Biochemist: What is the target, and where does the binder sit?

Structural biologist: It is a PhiE125 gp8 family phage protein from Massilia eurypsychrophila, or possibly one domain of it. The site combines a helical face with neighbouring strands and loops, and the minibinder presents two helices to it. All structures and changes in binding here are computed, not measured.

Biochemist: The target's sequence is: MIQITSPAMEPAVSLSDARTAARANGSELDSELSIMVATLTAEAEHNTGRVIIKRTYRITLDEFPAYIEMPAWPVAEVIEVNYVGADGSPATLPSGTYRLDYSKNPIRLVLVPGATWPETSGIDAVKVDVICGHGADESATPPAFKGYVLAKIREAYTPGAVESPFVSGLLNSLRVY

The starting binder is: SISIRERLYLEYIVYASGEIYDAIKYFNFKKDADYEKDKKSLIMQIDYYSKNIKEALDLVKKE

The two are predicted to dock like this:
């Protein structure tokens, strides 16, 4: 089970840049531009397999598997691995016990050589808290991603414009396979 | 034919509805130590997306 426990609260593309793309007069279009940035960001995240603005996920498992698949790409930080031990007591797995394997997609949380997963008891015994995303605000957004969003906004505010395959192609270099 | 802006407003409604659905579907109803914090976050997310869905709908009406 995967839950978002702290959602992304910042736009991936600044409202200021969105205003420029739309040729807005001051803040007149801010409400609709915020909606457009959110929509285009969600589309681009889906199409690239990326999460841009950091959010926190909790992964809940019945027990430790051989490896744990991360919920999104990229992984910024594994906050904690908590579990219910065989004696029923809550515990935190030391961070030196595990590492991220970035050579896979999904990214895997794996044991370091020589380590073992602890025994657990009950259901939902393992909880992994992890931050995924490129960064906390729009300064971390890849330039091609910004270019896509801004170009789509420009199209939306250009009379007679149709959606361009060249703009959609900006995302191809960002796809995570 | 639908304008680019009208399409994006309608697609926001689909996106935001999906976010509300996922937030509720995966909410842990067990009253553990995190329950009150998680419930507060859930309510904030629903409130946020519901307000933006209403705004997007109003924009569709203007097109």
């Amino acid at each position: 089970m995967i839950q978002i426990t702290s959602p992304a609260m910042e736009p991936a593309v600044s409202l200021s840049d969105a205003r420029t793309a739309a040729r807005a007069n001051g803040s007149e279009l801010d409400s609709e531009l915020s909606i457009m940035v959110a929509t285009l960001t969600a589309e681009a995240e889906h199409n690239t397999g990326r999460v841009i603005i950091k959010r926190t996920y909790r992964i809940t498992l019945d027990e430790f598997p051989a490896y744990i698949e991360m919920p999104a790409w990229p992984v910024a930080e594994v906050i904690e691995v908590n579990y219910v031990g065989a004696d029923g007591s809550p515990a935190t797995l030391p961070s030196g016990t595990y590492r991220l394997d970035y050579s896979k997609n999904p990214i895997r949380l794996v044991l370091v050589p020589g380590a073992t997963w602890p025994e657990t008891s009950g259901i939902d015994a393992v909880k992994v808290d992890v931050i995924c995303g490129h960064g906390a605000d729009e300064s971390a957004t890849p330039p091609a991603f910004k270019g896509y969003v801004l170009a789509k906004i420009r199209e939306a505010y250009t009379p007679g414009a149709v959606e361009s395959p060249f703009v959609s192609g900006l995302l191809n270099s960002l796809r995570v396979y | 034919s639908i304008s680019i802006r009208e399409r994006l407003y309608l697609e926001y409604i689909v996106y935001a509805s999906g976010e509300i659905y996922d937030a509720i579907k995966y909410f842990n109803f067990k009253k553990d130590a995190d329950y009150e914090k998680d419930k507060k976050s859930l309510i904030m997310q629903i409130d946020y997306y519901s307000k933006n869905i209403k705004e997007a709908l109003d924009l569709v009406k203007k097109e």

Should we consider the binder's I4R variant a downgrade from the starting design?

Structural biologist: No, a predicted lateral move. Ile4 rests against the target's Glu155, Ala156, Val162 and Glu163. Arginine trades the last two for a salt bridge to Glu155 and a hydrogen bond to Ala161's backbone, while binder Arg7 loses its bridge to Glu43. Gains and losses may cancel, and Ile4 stays.

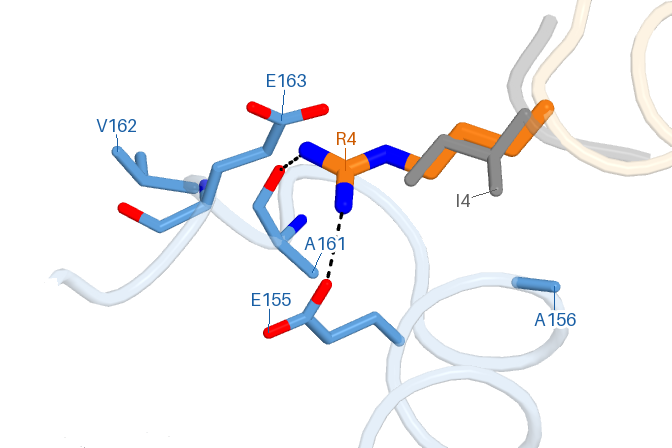
I4R near target Glu155, Ala156 and Ala161, with the old side chain gray, the new one orange and target residues blue. Each close-up shows one of several predicted models, with close polar atoms joined by dashes; a bond that most other predictions lack is treated as absent in the text.

Biochemist: Tighter or looser binding after K30F?

Structural biologist: Neither, as modelled. Lys30, in the binder's loop, pairs with target Asp124, whereas phenylalanine finds no lasting partner. That bridge may be worth little, or new contacts from binder Met44 and Tyr48 may compensate. Lys30 remains.

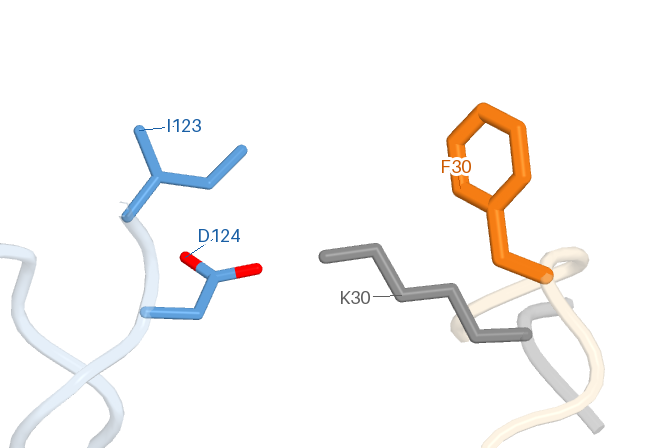
K30F beside target Ile123 and Asp124.

Biochemist: Would E55H bind weaker than the running best, or stronger?

Structural biologist: Roughly equal, by prediction. Glu55, in the binder's second helix, hydrogen-bonds to target Ser31 and touches Ile35. Histidine preserves both interactions, so removing the negative charge seems insufficient by itself. The running best is unchanged.

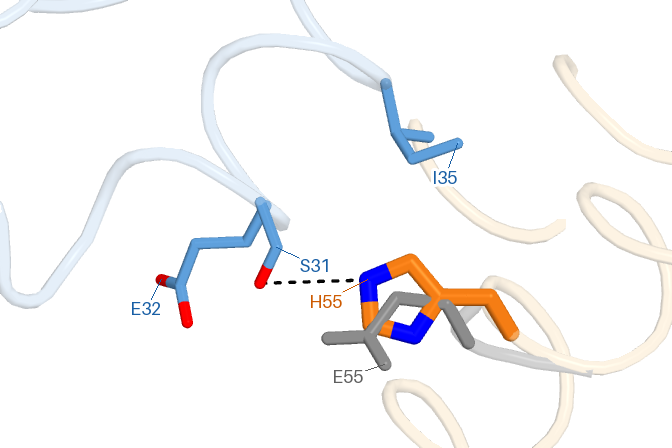
E55H with target Ser31, Glu32 and Ile35.

Biochemist: Does S41E count as a downgrade?

Structural biologist: Yes, a predicted downgrade, so Ser41 stays. This second-helix serine just grazes target Thr5 and Pro7. Glutamate only brushes Thr5, and binder Gln45 loses contact with Pro7. A larger side chain may sit poorly here.

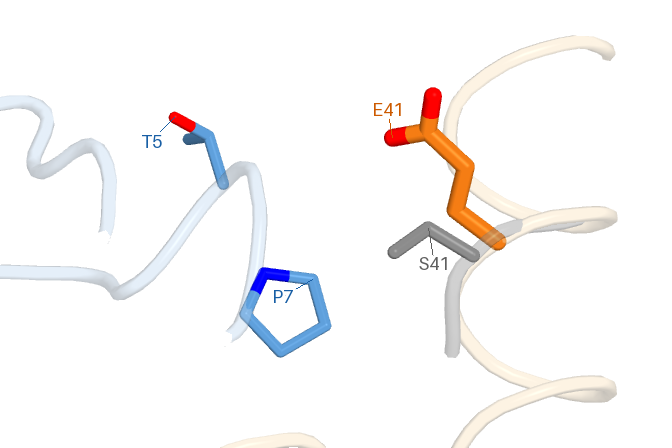
S41E near target Thr5 and Pro7.

Biochemist: Is binding tighter or looser with Y12F?

Structural biologist: Looser in the prediction, and Tyr12 is retained. Either ring lies against target Ile35 and Ala38 from the binder's first helix, although binder Gln45 again leaves Pro7. The hydroxyl apparently matters, but the contacts don't show why.

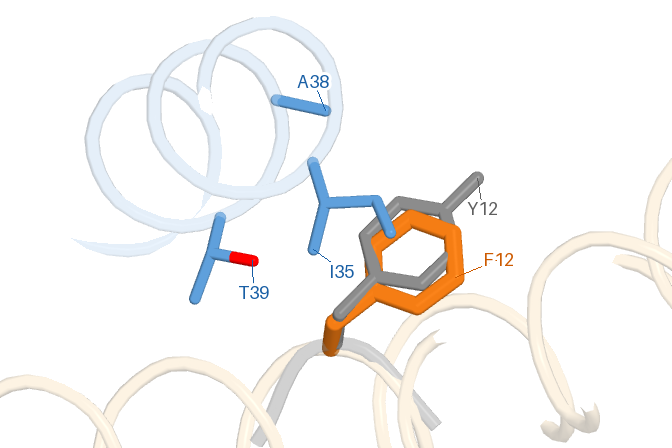
Y12F with target Ile35, Ala38 and Thr39.

Biochemist: Would E55L bind weaker or stronger?

Structural biologist: Stronger, the prediction says, making it the running best. Leucine gives up the hydrogen bond to target Ser31 and nestles against Ser31 and Ile35. Elsewhere, binder Asn52 replaces Ala56 against Ile35, and binder Asp32 pairs with Lys127. Covering Ile35 with an aliphatic chain plausibly outweighs the lost bond.

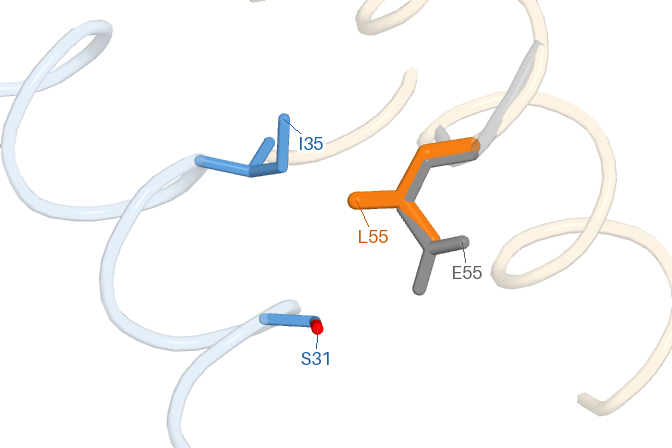
E55L against target Ser31 and Ile35.

Biochemist: With Leu55 in place, is I4R a downgrade?

Structural biologist: No, essentially a lateral move in the model. Arginine again leaves target Val162 and Glu163, now hydrogen-bonding to the backbones of Glu155 and Ala161. Binder Arg7 loses its bridge to Glu163 but also moves away from the like-charged Lys152. It looks like an even trade, so Ile4 stays.

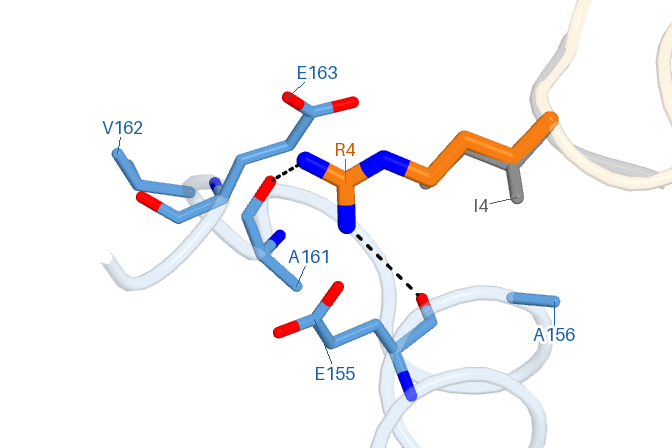
I4R in the Leu55 design, near target Glu155, Ala161 and Glu163.

Biochemist: And S41M, tighter or looser?

Structural biologist: Looser, as computed, so it is dropped. Serine's light touch on target Thr5 disappears, methionine makes no stable contact, and the bridges from binder Lys30 and Asp32 to Asp124 and Lys127 are lost. Together with glutamate, this suggests that size is the difficulty, whatever the charge.

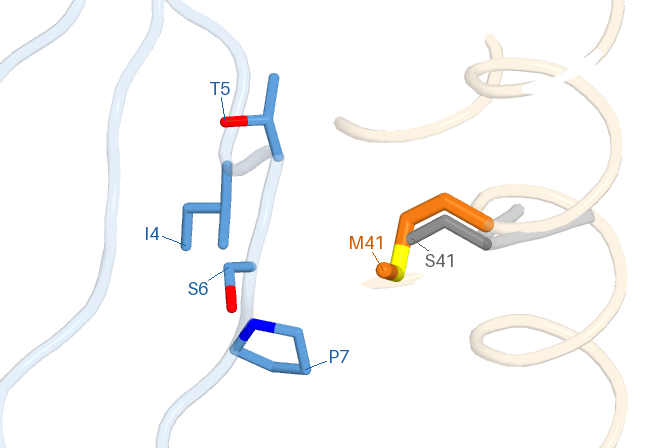
S41M near target Ile4, Thr5, Ser6 and Pro7.

Biochemist: Would L8K bind the target more weakly or more strongly?

Structural biologist: More weakly, the model suggests, and Leu8 stays. From the first helix, leucine contacts target Met36 and Leu40, and its backbone hydrogen-bonds to Thr39. Lysine keeps the nonpolar neighbours and gains a bridge to Glu43, but the Thr39 bond goes and binder Arg5 leaves Met36. The bridge probably cannot repay putting a charge in this greasy patch.

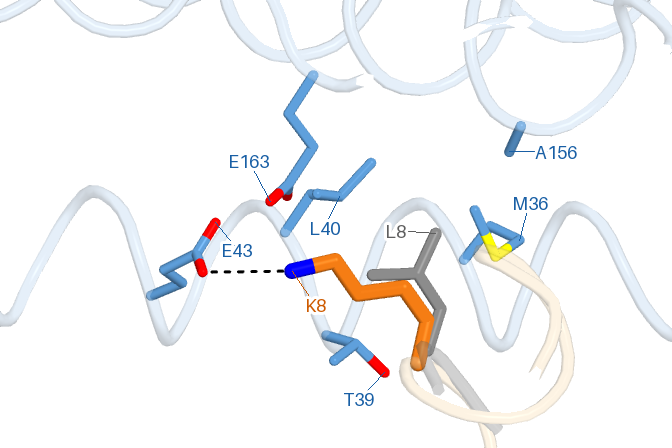
L8K among target Met36, Thr39, Leu40 and Glu43.

Biochemist: Should L59R be considered a downgrade?

Structural biologist: Yes, and a large one by prediction, so it is discarded. Leu59, late in the second helix, leans on target Glu32. Arginine adds a salt bridge there, but binder Tyr9 no longer rests against Glu32, and binder Asp32 loses Lys127. Arginine may disturb a snug arrangement around the glutamate.

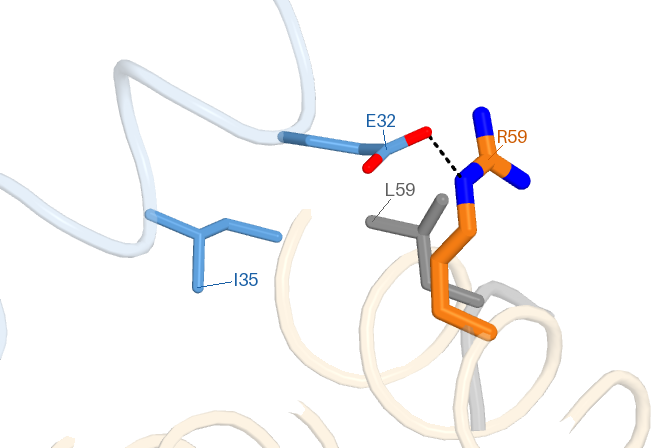
L59R beside target Glu32 and Ile35.

Biochemist: Tighter or looser after L55K?

Structural biologist: Tighter, as predicted, and this candidate becomes the running best. Lysine touches target Ser31 and Ile35 as leucine does, with no salt bridge. Farther off, binder Ser41 and Gln45 gain hydrogen bonds to the backbones of Thr5 and Ile4, and binder Asp34 settles against Arg58. Lysine's aliphatic stem may substitute for leucine while its charge suits the acidic surroundings.

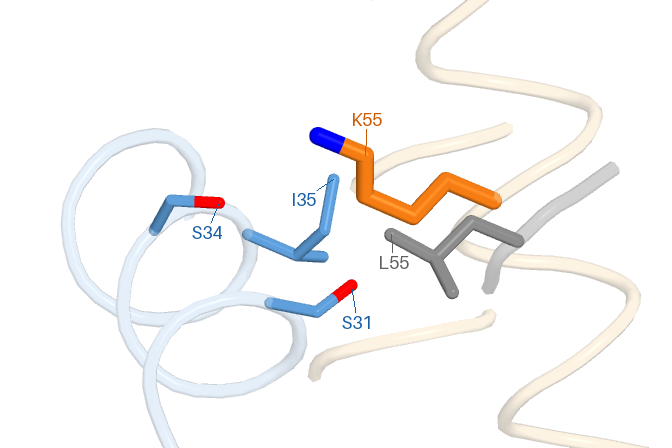
L55K with target Ser31, Ser34 and Ile35.

Biochemist: Would Y48H be a weaker binder or a stronger one?

Structural biologist: Probably neither; the predictions are about level. Tyrosine and histidine both reach target Met9 from the second helix, so a smaller ring seems adequate. Tyr48 is kept.

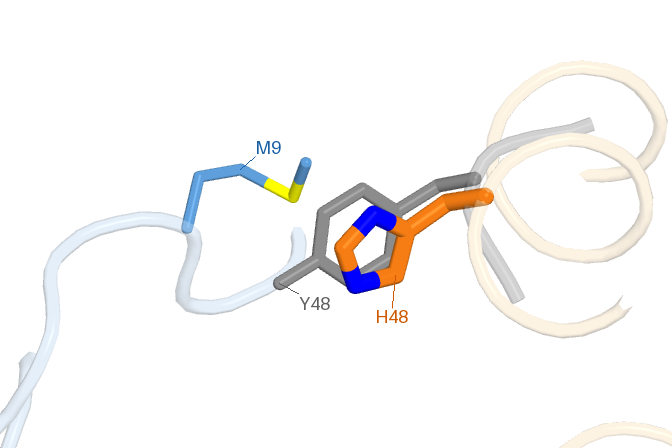
Y48H beside target Met9.

Biochemist: Is Q45M a downgrade from the running best?

Structural biologist: Yes, in the model, so Gln45 stays. Glutamine hydrogen-bonds to the backbone of target Ile4 and touches Pro7. Methionine contacts Ile4 but has no amide for that bond. Binder Asp34 and Asp38 also lose interactions with Arg58, and Tyr48 leaves Met9.

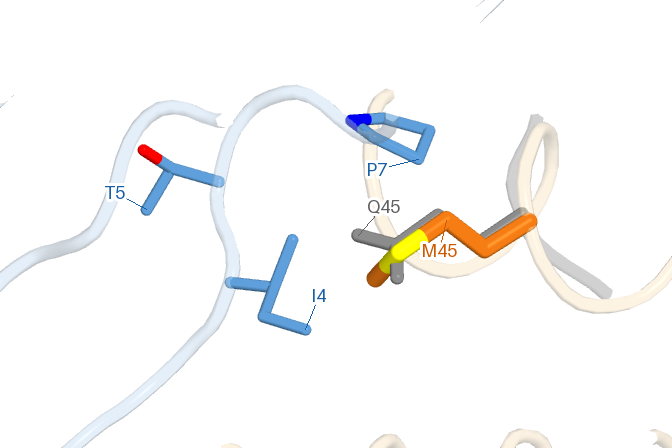
Q45M with target Ile4, Thr5 and Pro7.

Biochemist: What about Q45A, tighter or looser?

Structural biologist: Predicted looser, and not carried forward. Alanine keeps the contact with target Pro7, and binder Glu19 gains a bridge to Arg55, but the bond to Ile4 is gone. Both replacements lack that hydrogen bond, which points to the amide as the useful part.

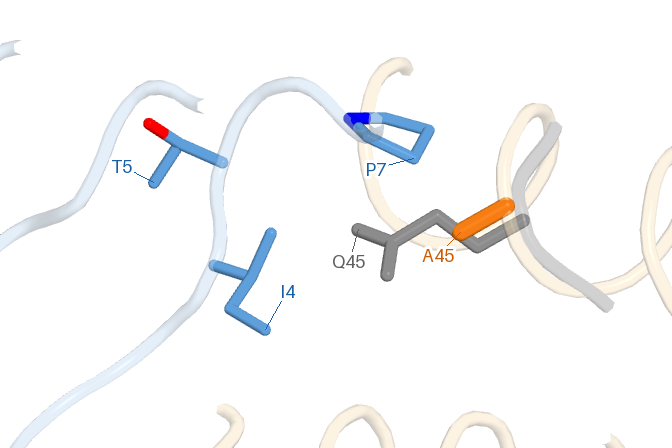
Q45A with target Ile4, Thr5 and Pro7.

Biochemist: Would Y26N bind weaker than the running best, or stronger?

Structural biologist: Stronger, by prediction, and it takes over as the running best. Tyr26, at the end of the first helix, only skims target Met1, Ile2 and Gln3. Asparagine sits against Ile2 and hydrogen-bonds to its backbone. A short amide seems better suited to this strand than a bulky ring.

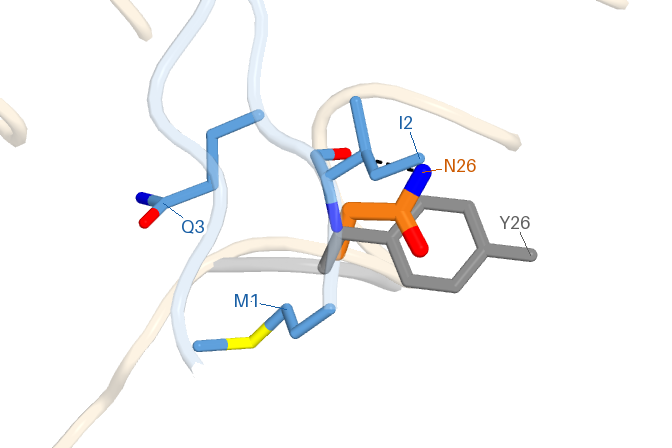
Y26N alongside target Met1, Ile2 and Gln3.

Biochemist: Should we call D34Y a downgrade?

Structural biologist: No, it is predicted to be a sideways step. Asp34, early in the second helix, bridges to target Arg58 and Lys127. Tyrosine lies against both instead, while binder Asp38 gains a hydrogen bond to Gln3 and binder Asp32 loses Lys127. Ring contact may offset the lost charge pairing. Asp34 remains.

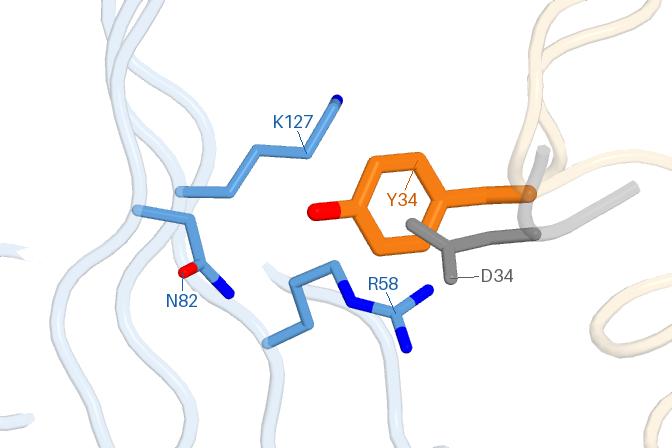
D34Y with target Arg58, Asn82 and Lys127.

Biochemist: Tighter or looser binding with Y12V?

Structural biologist: Much looser, as modelled, so Tyr12 stays. Valine touches target Ile35 and Thr39 but no longer reaches Ala38. Binder Arg5 loses its hydrogen bond to Ala156's backbone, and Leu8 its bond to Thr39. Shrinking the side chain may reseat the first helix; with phenylalanine also falling short, the whole tyrosine seems to count.

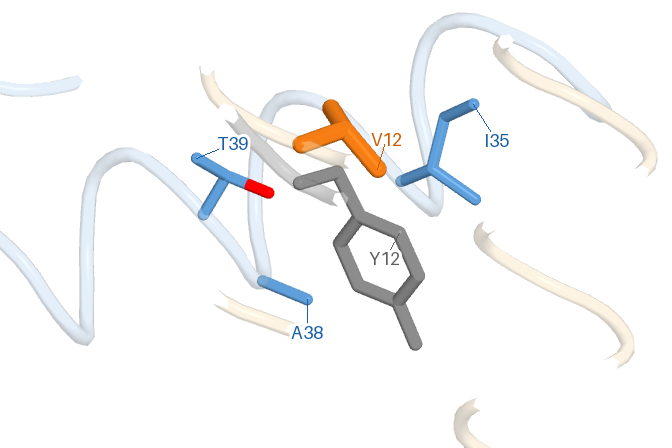
Y12V with target Ile35, Ala38 and Thr39.

Biochemist: Would A56G bind weaker or stronger?

Structural biologist: Roughly the same, the model says. Ala56 makes only glancing contact with target Ile35, and glycine makes nothing persistent, so there is probably little to lose. Ala56 is retained.

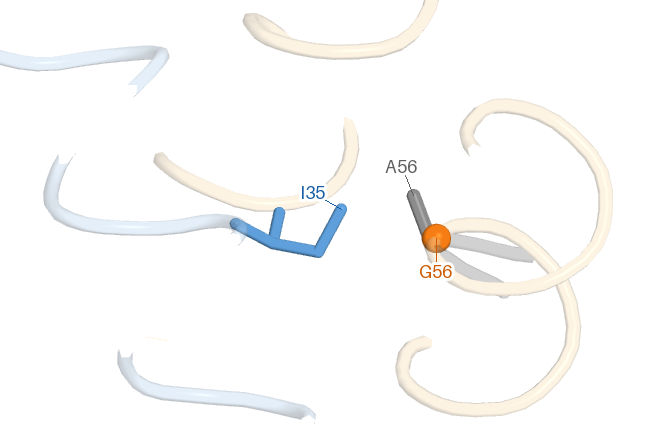
A56G near target Ile35.

Biochemist: Which design is best overall?

Structural biologist: The one carrying Y26N and E55K, the latter reached through leucine. It is predicted to bind far better than the start, with a confidently modelled interface.

Its sequence is: SISIRERLYLEYIVYASGEIYDAIKNFNFKKDADYEKDKKSLIMQIDYYSKNIKKALDLVKKE

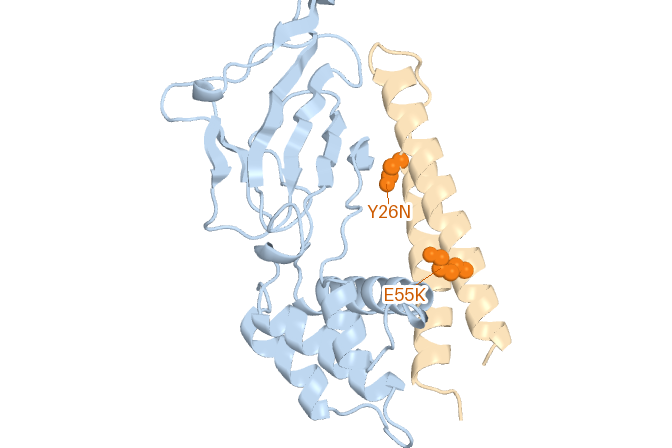
The final complex, with the target pale blue, the binder pale orange and side chains that differ from the start as orange spheres.

Biochemist: What does this target want from a binder?

Structural biologist: On the helical face, the predictions favor nonpolar coverage: binder Leu8 against target Met36 and Leu40, Tyr12 over Ile35 and Ala38, and Leu59 beside Glu32. Position 55 does best with an aliphatic stretch against Ile35, especially lysine's. Along the target's first strand, they favor polar side chains that bond to backbone: binder Asn26 to Ile2, a small Ser41 to Thr5, and Gln45 to Ile4. Binder positions 4, 30, 34, 48 and 56 tolerate the replacements tried, without gain.

The predictions argue against trimming Tyr12, enlarging Ser41 or removing Gln45's amide. They also disfavor exchanging Leu8 or Leu59 for a positive residue, even though a new salt bridge forms.